# Designing an antibody against a bacteriophage-like protein from Enterobacterales

The target is an Enterobacterales protein annotated as "similar to bacteriophage protein", or possibly one domain of it: MPEYHRARTLKMSVDAVSSLFALMPNLSNEAKQCAAANIVNPIVGFEAVPLPALEEKYYTAGEVGKMLEVSANKIGRVANEHNLKNKQHGKFFLDKSAHSDKQVEAFRYNENGIKALRHLIHGVEVA

The starting antibody Fv has heavy (HC) and light (LC) chains, each numbered sequentially: VH: EVQLVESGGGLVKPGGSLKLSCAASGFTISDYYMSWVRQTPEKRLEWVAMIDEDDGSVYYPDSVKGRFTISRDNAKNTLYLQMSSLRSEDTAMYYCARSDYETGLAYWGQGTLVTVSA VL: DIQMTQSPASQSASLGESVTITCLASQTISNDVAWYQQKPGKSPQLLIYAAKNLADGVPSRFSGSGSGTKFSFKISSLQAEDFVSYYCQQDYTYSYTFGGGTKLEIK

Predicted starting complex, target first:
């Protein structure tokens, strides 16, 4: 019964982390969320606790295009040509919708991705 | 099967308003960059609006900025173009189009005709 | 806005010939040009993207080339169905612009 064991493991992990945080009342909510993610997620084998909002912000190709004054298509082409669709420059997101049979994988850029794209599209970054 | 079906075109007087609809099927419109493109009687193609995926940022050329509004209803899987302060130069066939990941405007509807005339 | 100057505006040719249509951009736009075919009474259909890549299902007699400011679109071995209109379009910026079009007519 793998589902039963995973559910019990998750509950035990959450209970353990909750008890730990009771001993650390001065941790911020963001620090607690980060610690819980780092403890719980490896144990359960998936991202049960998301990292806090203080982590990297991700931008769509359209948002980056607006910042760099180029189209989303240009952003995607440069990223593919220069192998920027990786963990250093962003993250893949899986989009599901009630209106589509198809699951679409879409890459979104972090700050490092934006810096690399700005350099590749507009030339040398100002130090 | 991807389909885009425009509607809402017609005859309108200068200064008037009209709302176009584009019903999408076979895909989810919020997963793609959706555009309105018009073709004038002189056969010139002009992009007039775009709405991006997810956050719904909108873009317009100066010729229609402040007069046209692109929007979508994700529950109805429908794209809209609200046109106001219409002028004779807005007379055109209006197409709804989907941009396919790095390839440009891969799918187009059949268009809906807008005629602005006194 | 980036102006796309397409030439010629019209072109006559015979079946089996080859034709080339040109677009000039008012600034450098890398390879960010698409080419569309439009049959009378129909919406445009994508043929070429990123200057040289064929869209799905497009016959290999269509080809594209160029980068920077000058772009070419070629039809080899013209078929009867090819005598329609063609448009270039830049998608380097979010403010898409199209060329003025080329009407291809049979001699």
């Amino acid at each position: 019964m793998p589902e039963y064991h995973r559910a019990r493991t998750l509950k035990m992990s959450v209970d353990a982390v909750s008890s730990l945080f009771a001993l650390m009342p001065n941790l911020s909510n963001e620090a607690k969320q980060c610690a819980a993610a780092n403890i719980v997620n490896p144990i359960v084998g998936f991202e049960a606790v998301p990292l806090p909002a203080l982590e990297e912000k991700y931008y769509t190709a359209g948002e980056v295009g607006k910042m760099l004054e180029v189209s989303a298509n240009k952003i995607g082409r440069v990223a593919n040509e220069h192998n920027l669709k990786n963990k250093q420059h962003g993250k893949f997101f899986l989009d599901k919708s009630a209106h589509s049979d198809k699951q679409v994988e879409a890459f979104r850029y972090n700050e490092n991705g934006i810096k690399a794209l700005r350099h590749l599209i507009h030339g040398v970054e100002v130090a | 099967e991807v389909q885009l079906v425009e509607s809402g075109g017609g005859l309108v007087k200068p200064g008037g308003s009209l709302k176009l609809s584009c019903a999408a099927s076979g895909f989810t419109i919020s997963d793609y960059y959706m555009s309105w493109v018009r073709q004038t009687p002189e056969k010139r193609l002009e992009w007039v609006a775009m709405i991006d995926e997810d956050d719904g940022s909108v873009y317009y050329p100066d010729s229609v900025k402040g007069r046209f509004t692109i929007s979508r209803d994700n529950a109805k899987n429908t794209l809209y173009l609200q046109m106001s302060s219409l002028r004779s130069e807005d007379t055109a066939m209006y197409y709804c189009a989907r941009s396919d990941y790095e390839t440009g405007l891969a799918y187009w509807g059949q268009g809906t005709l807008v005629t602005v005339s006194a | 806005d980036i102006q796309m100057t397409q030439s010629p505006a019209s072109q006559s040719a015979s079946l089996g010939e080859s034709v080339t249509i040109t677009c000039l951009a008012s600034q450098t736009i890398s390879n960010d040009v698409a080419w569309y075919q439009q049959k009378p009474g129909k919406s445009p259909q994508l043929l070429i993207y990123a200057a040289k890549n064929l869209a799905d299902g497009v016959p290999s007699r269509f080809s594209g080339s160029g980068s920077g400011t000058k772009f070419s679109f070629k039809i080899s071995s013209l078929q009867a169905e090819d005598f329609v209109s063609y448009y270039c379009q830049q998608d380097y910026t979010y403010s898409y612009t199209f060329g003025g079009g080329t009407k291809l007519e049979i001699k």

Every structure and binding outcome here is a computer prediction, not a measurement.

## The heavy-chain loops and LC CDR3

What happens with HC Asp54Trp, HC Ser99His and LC Tyr92Lys? HC Asp54 forms a salt bridge with target Arg108, and HC Ser99 grazes target Asn73. LC Tyr92 lies against target Val70 and Lys74, its backbone hydrogen-bonded to that of target Ser71.

Computed binding goes down, so the starting design remains the incumbent, the best so far. The mutant cannot be placed reliably on the target, but losing a salt bridge and putting a positive charge beside target Lys74 are both plausible costs.

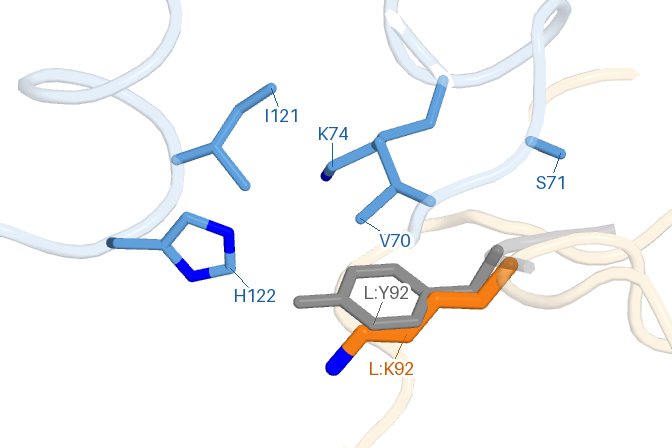
LC Tyr92Lys near target Val70, Ser71 and Lys74, with the old side chain gray, the new one orange and target residues blue. Throughout, dashed lines are the polar contacts of just the one model drawn; the text counts only contacts that most of the models share.

How do HC Gly104Pro and LC Tyr94Asn, one in each CDR3, fare? The glycine only skims target Asn73 and Arg77, as the tyrosine does target Val70 and Ser71.

This mutant is a better predicted binder, and both edits are kept. LC Asn94 nestles against target Ser71 and hydrogen-bonds to the backbone of target Ala72. HC Pro104 makes little contact, but HC Asp100 and Tyr101 gain some. The short amide may fit better, the proline may steady its loop, or both.

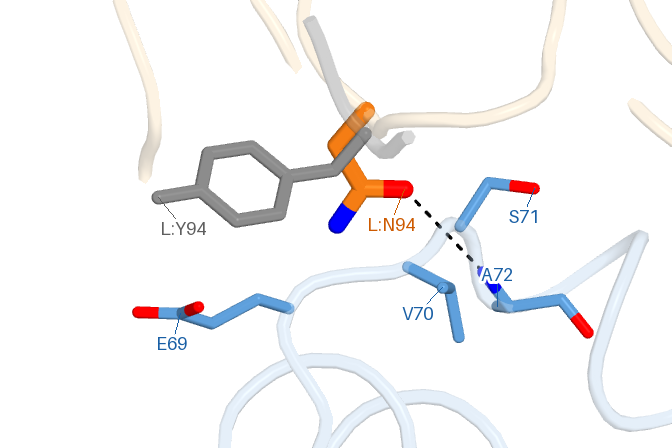
LC Tyr94Asn beside target Glu69, Val70, Ser71 and Ala72.

What about HC Phe27Ser, Tyr33His and Ser99Thr? In CDR1, HC Tyr33 rests on target Gly62 and Ala72, while HC Phe27 brushes target Ser100. HC Ser99 grazes target Asn73.

Computed binding is about the same, and the incumbent stays. HC His33 keeps the contact with target Ala72, HC Thr99 remains marginal and HC Ser27 finds no lasting partner. Gains and losses elsewhere may cancel.

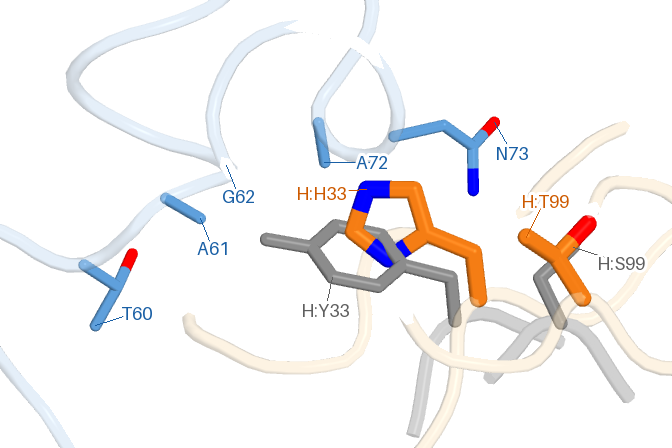
HC Tyr33His and Ser99Thr with target Gly62, Ala72 and Asn73.

Which way do HC Glu53Asp and LC Ala50Leu move the prediction? Both lie in CDR2 loops, the glutamate just reaching target Thr60 and Ala61 and the alanine sitting against target Arg77.

The pair is predicted to weaken binding greatly and is dropped. No trustworthy arrangement of the complex emerges, so contacts cannot explain it. Leucine might crowd the arginine, or the shorter acid might lack reach.

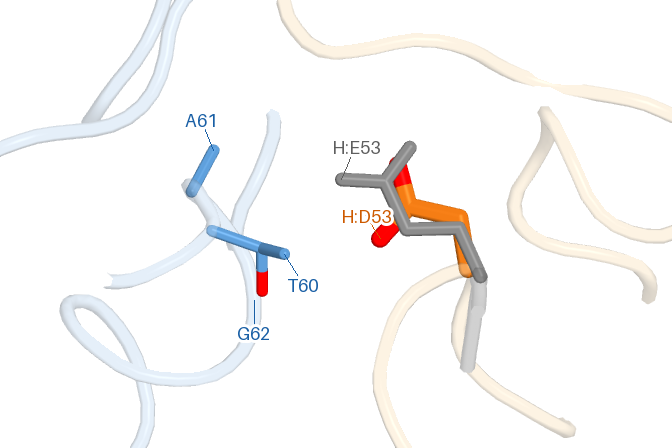
HC Glu53Asp, overlaid on the incumbent's pose, near target Thr60, Ala61 and Gly62.

What if HC Tyr33His is paired with HC Asp52Leu? The tyrosine rests on target Gly62 and Ala72, and the CDR2 aspartate has no consistent partner on the target.

Computed binding goes up, making this mutant the incumbent. HC His33 touches target Ala72, HC Leu52 covers target Gly62, and HC Thr28 gains a hydrogen bond to the backbone of target His99. A nonpolar side chain probably lies on glycine's flat surface more readily than a charged one, though the leucine is not tested alone.

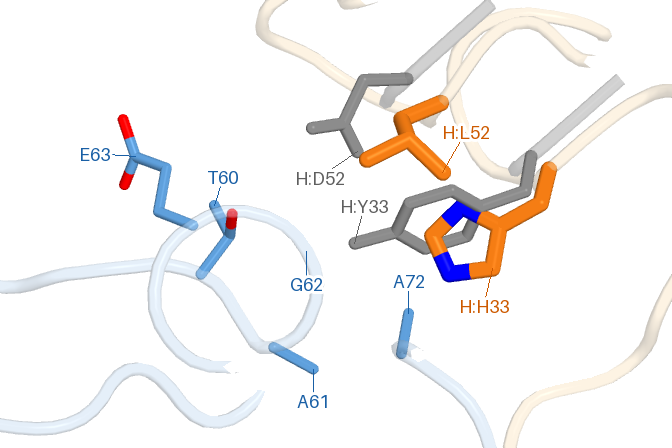
HC Tyr33His and Asp52Leu with target Gly62, Glu63 and Ala72.

## Around target Arg77 and HC CDR3

What follows from HC Asp31Asn and LC Asp32Ser, which each neutralize a CDR1 acid? HC Asp31 leans on target Val104. LC Asp32 lies against target Lys74 and forms salt bridges with it and target Arg77.

The mutant is a poorer predicted binder and is set aside. LC Ser32 hydrogen-bonds to target Arg77, and HC Asn31 grazes target Asp95. Even with new contacts elsewhere, a hydroxyl seems a weak substitute for an acid between two positive charges.

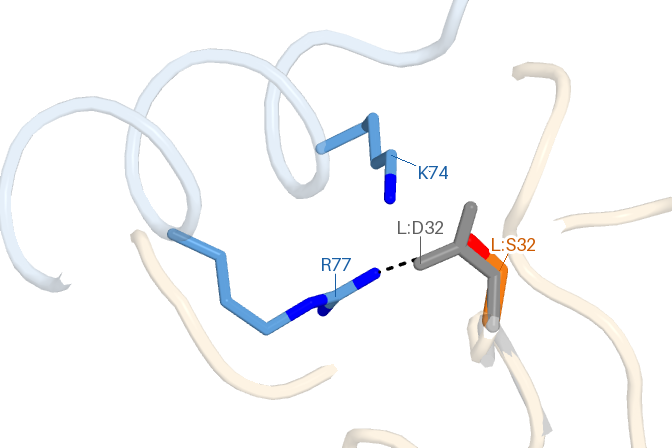
LC Asp32Ser with target Lys74 and Arg77.

How does the interface take HC Phe27Leu, HC Tyr59Phe and LC Asp91Trp? HC Phe27 skims target Ser97 and His99, and HC Tyr59 skims target Lys66. LC Asp91, in CDR3, pairs with the charge of target Arg77 and bonds through its backbone to target Ser71.

Computed binding falls steeply, and the incumbent stands. LC Trp91 keeps the backbone bond and presses on target Asn73 and Arg77, but covering an arginine without balancing its charge is probably costly. HC Phe59 settles on target Lys66, while HC Leu27, Thr28 and Asp31 lose contacts, so the blame may be shared.

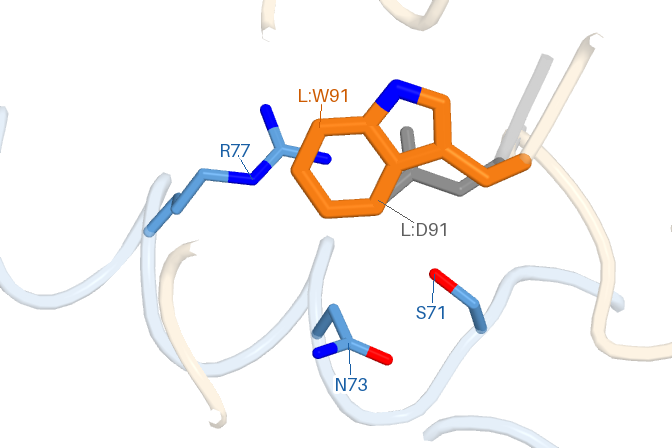
LC Asp91Trp among target Ser71, Asn73 and Arg77.

What comes of HC Asp100Gly and Glu102Asp in CDR3? The backbone of HC Asp100 bonds to target Asn73. HC Glu102 lies against target Arg77 and Asn80 and hydrogen-bonds to both, using its backbone for the arginine.

Predicted binding hardly moves, so neither edit is kept. HC Asp102 retains both hydrogen bonds, which may be enough, although HC Gly100 and Tyr101 lose their backbone bonds to target Asn73.

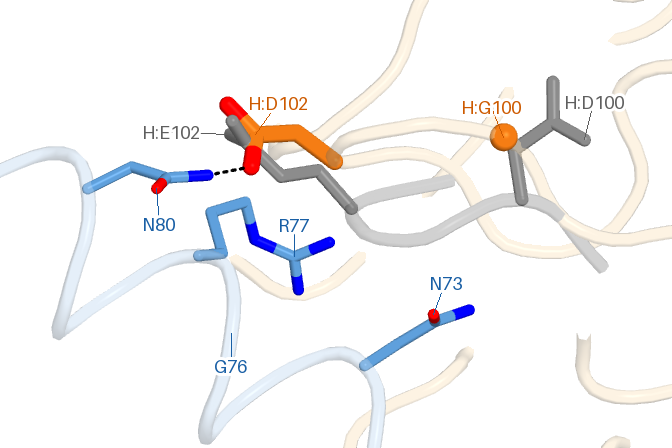
HC Asp100Gly and Glu102Asp with target Asn73, Gly76, Arg77 and Asn80.

And if HC Glu102Asp comes with HC Tyr59Trp? The glutamate engages target Arg77 and Asn80, while the CDR2 tyrosine only brushes target Lys66.

The mutant is roughly level with the incumbent in computed binding and does not replace it. HC Trp59 gets no more grip on the lysine, and HC Asp102 holds target Arg77 but lets go of target Asn80. Either acid appears acceptable here.

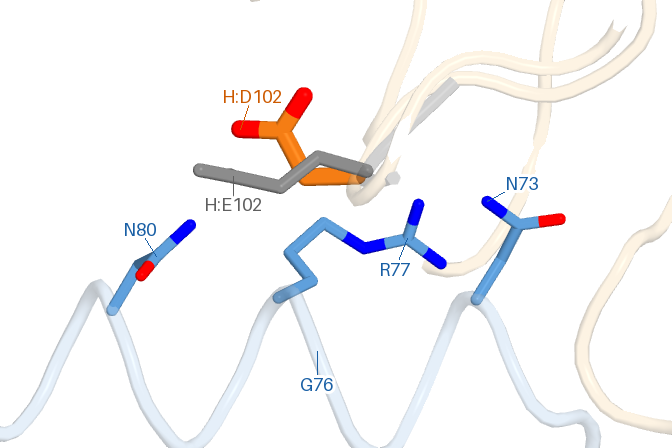
HC Glu102Asp beside target Asn73, Gly76, Arg77 and Asn80.

What do HC Asp54Gly, Tyr101Asn and Glu102Asp do together? HC Asp54 touches target Thr60 and forms a salt bridge with target Arg108. HC Tyr101 covers target Gly76 and Lys85 and hydrogen-bonds to target Lys85, Tyr109 and, by its backbone, Asn73. HC Glu102 engages target Arg77 and Asn80.

The three are predicted to strengthen binding and are carried forward. HC Asn101 keeps only the backbone bond, HC Asp102 still bonds to both partners, and HC Glu53 takes over the salt bridge to target Arg108. Thinning out the acids in HC CDR2 may ease repulsion, but with so much contact surrendered, the gain is not clearly explained.

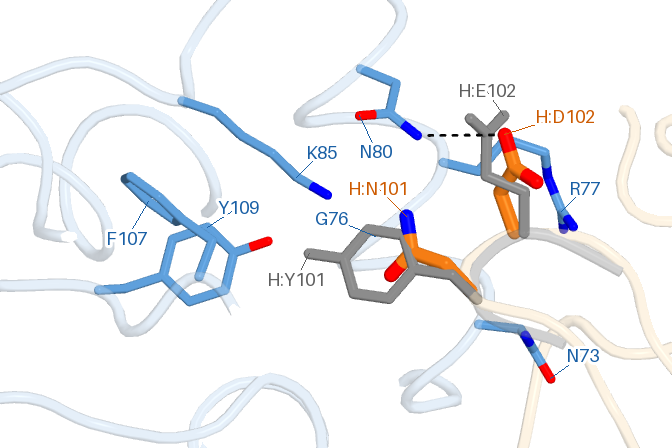
HC Tyr101Asn and Glu102Asp with target Asn73, Arg77, Asn80, Lys85 and Tyr109.

## The patch near target Glu63 and Ala72

Where do HC Asp55Lys and Thr103Leu lead? HC Asp55, in CDR2, sits close to the like charge of target Glu63. HC Thr103, in CDR3, lightly touches target Asn73 and Arg77.

The result is a much poorer predicted binder, which is discarded. HC Lys55 does form a salt bridge with target Glu63. However, as the backbone of HC Leu103 bonds to target Asn73, HC Asp100 and Asn101 lose their bonds to it. A rearranged CDR3 may cost more than the new charge pair returns.

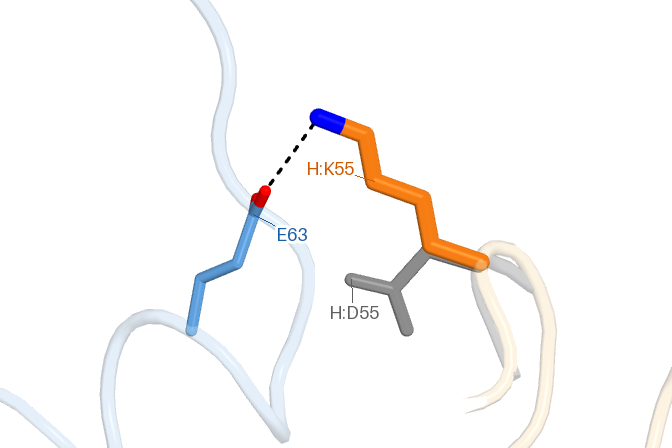
HC Asp55Lys next to target Glu63.

What is the effect of HC His33Tyr with LC Asn94Leu? The histidine touches target Ala72, and the asparagine bonds to that residue's backbone while resting on target Ser71.

Computed binding goes down sharply, leaving the incumbent in place. HC Tyr33 still touches target Ala72, but LC Leu94, whose side chain cannot hydrogen-bond, shifts to target Val70. HC Glu53 also leaves target Arg108 for target Thr60 and Gly62. Either lost polar link could matter.

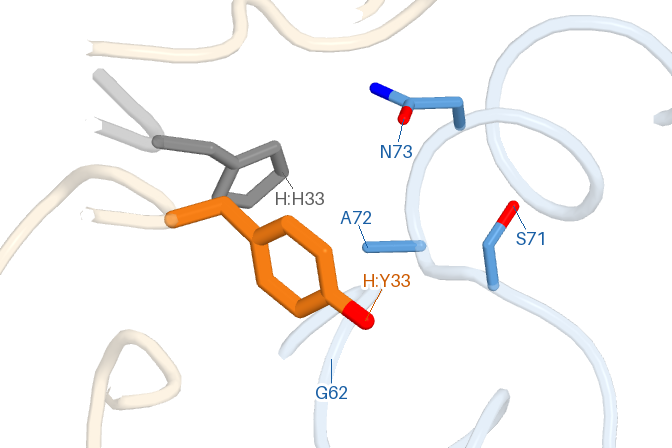
HC His33Tyr with target Gly62, Ser71, Ala72 and Asn73.

How does HC His33Tyr behave alongside HC Pro104Ser? The histidine sits on target Ala72, and the proline only skims target Asn73 and Arg77.

This pair is also predicted to weaken binding severely and is not kept. HC Tyr33 contacts target Ala72 and Asn73, while HC Ser104 stays peripheral. HC Glu53 again leaves target Arg108, suggesting that the larger ring displaces it in the edited CDR2. Losing proline's stiffness may contribute too.

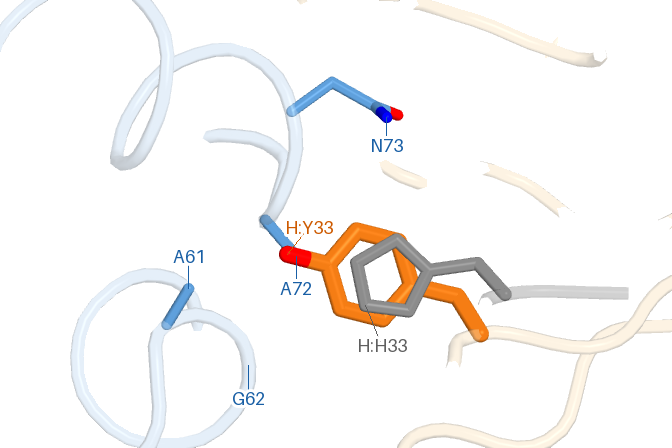
HC His33Tyr with target Ala61, Gly62, Ala72 and Asn73.

## The light chain at target Lys74

What would you expect from HC Glu53Val and LC Asp32Lys? The glutamate forms a salt bridge with target Arg108, and the aspartate does so with target Lys74 and Arg77.

Computed binding drops far below that of the incumbent, which stays. The modelled complex is too uncertain to read, but both edits remove charge pairing, and a lysine facing two basic residues is likely to be repelled.

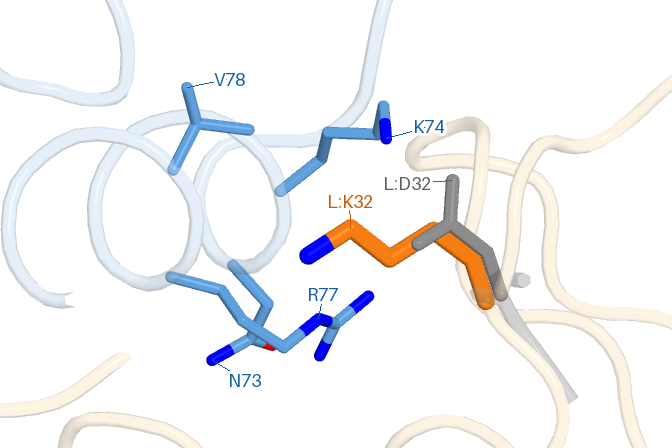
LC Asp32Lys, overlaid on the incumbent's pose, near target Lys74 and Arg77.

What about two tyrosine edits, HC Tyr59Leu and LC Tyr92Phe? HC Tyr59 grazes target Lys66. LC Tyr92 lies on target Val70 and Lys74 and shares a backbone hydrogen bond with target Ser71.

Predicted binding is essentially unchanged, and the incumbent is retained. LC Phe92 reproduces the tyrosine's contacts, so the hydroxyl looks dispensable. HC Leu59 loses touch with the target at little apparent cost.

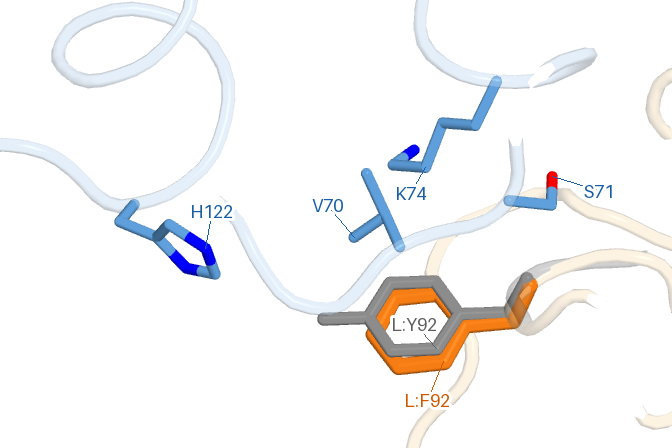
LC Tyr92Phe with target Val70, Ser71, Lys74 and His122.

How do HC Tyr59Asn, HC Asn101Phe and LC Asp32Gly turn out? HC Tyr59 brushes target Lys66, the backbone of HC Asn101 bonds to target Asn73, and LC Asp32 bridges target Lys74 and Arg77.

They make a poorer predicted binder and are dropped. HC Asn59 has no regular partner, HC Phe101 trades the backbone bond for contact with target Val104, and LC Gly32 scarcely reaches target Arg77. The missing salt bridges are a likely cause, since every mutant lacking LC Asp32 fares worse, though none isolates it.

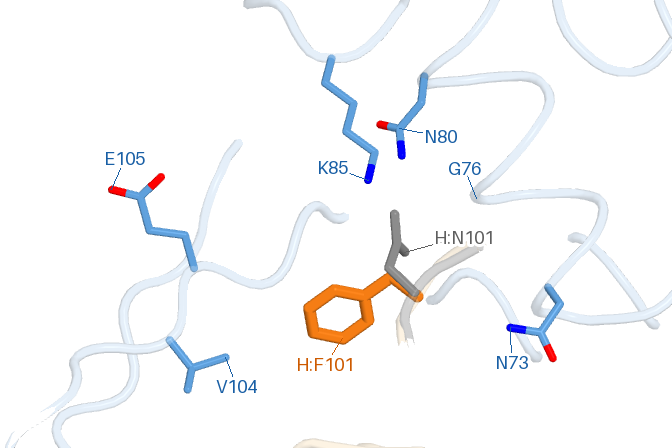
HC Asn101Phe among target Asn73, Gly76, Lys85 and Val104.

What results from HC Asp100Thr, LC Ser30Leu and LC Tyr92Gln? HC Asp100 bonds by its backbone to target Asn73, and LC Ser30, in CDR1, hydrogen-bonds to target Lys74. LC Tyr92 covers target Val70 and Lys74 and bonds to the backbone of target Ser71.

Computed binding goes down, and the incumbent holds. LC Gln92 keeps only the backbone bond, while LC Leu30 and HC Thr100 make just glancing contact. Depriving target Lys74 of both a ring and a hydrogen bond probably hurts, as may the contacts lost along HC CDR3.

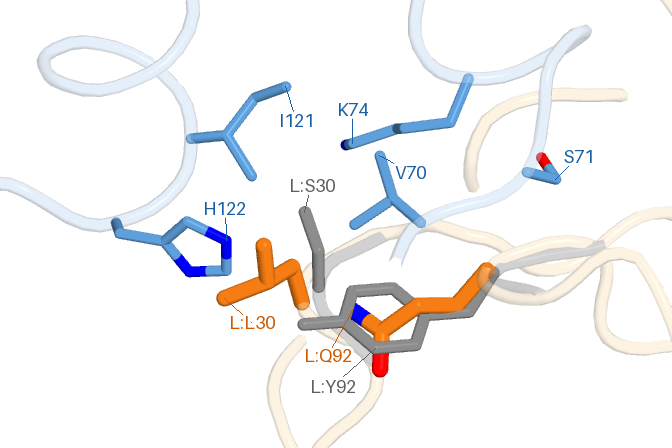
LC Tyr92Gln and Ser30Leu with target Val70, Ser71, Lys74 and Ile121.

## The interface as a whole

The best design carries HC Tyr33His, Asp52Leu, Asp54Gly, Tyr101Asn, Glu102Asp and Gly104Pro, plus LC Tyr94Asn. It is a far better predicted binder than the start, with a confidently modelled interface.

Its sequence is: VH: EVQLVESGGGLVKPGGSLKLSCAASGFTISDYHMSWVRQTPEKRLEWVAMILEGDGSVYYPDSVKGRFTISRDNAKNTLYLQMSSLRSEDTAMYYCARSDNDTPLAYWGQGTLVTVSA VL: DIQMTQSPASQSASLGESVTITCLASQTISNDVAWYQQKPGKSPQLLIYAAKNLADGVPSRFSGSGSGTKFSFKISSLQAEDFVSYYCQQDYTNSYTFGGGTKLEIK

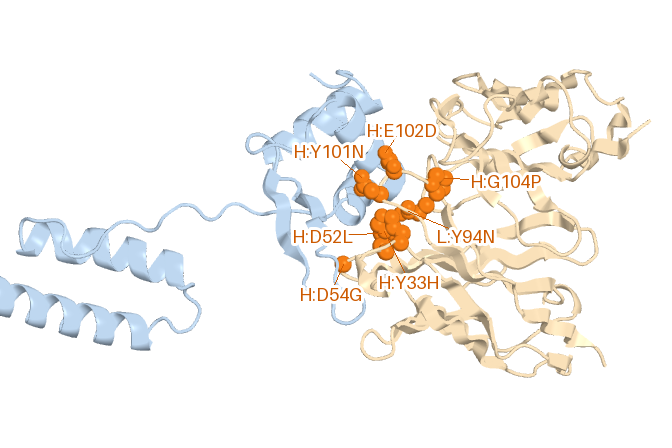
The final complex, with the target pale blue, the binder pale orange and side chains that differ from the start as orange spheres.

What does this target want? Because the edits come in groups, the answer is an inference. The predictions favor acids facing its basic residues: LC Asp32 at target Lys74 and Arg77, LC Asp91 at target Arg77, and HC Glu53 at target Arg108. Along target Val70 to Lys74, they favor an aromatic ring at LC 92 and a small hydrogen-bonding amide at LC 94.

In the heavy chain, they favor histidine at HC 33 with leucine at HC 52 over target Gly62 and Ala72. They also favor a CDR3 with proline at HC 104 and backbone bonds to target Asn73 and Arg77. Either acid serves at HC 102, smaller residues suit HC 54 and 101 in combination, and HC 59 appears tolerant.

The predictions argue against removing or reversing the light-chain acids, putting a flexible polar side chain at LC 92, or restoring tyrosine at HC 33 once CDR2 has changed. They also counsel caution with added bulk at LC 50 or 91 beside target Arg77, and with edits that gain a salt bridge while disturbing HC CDR3.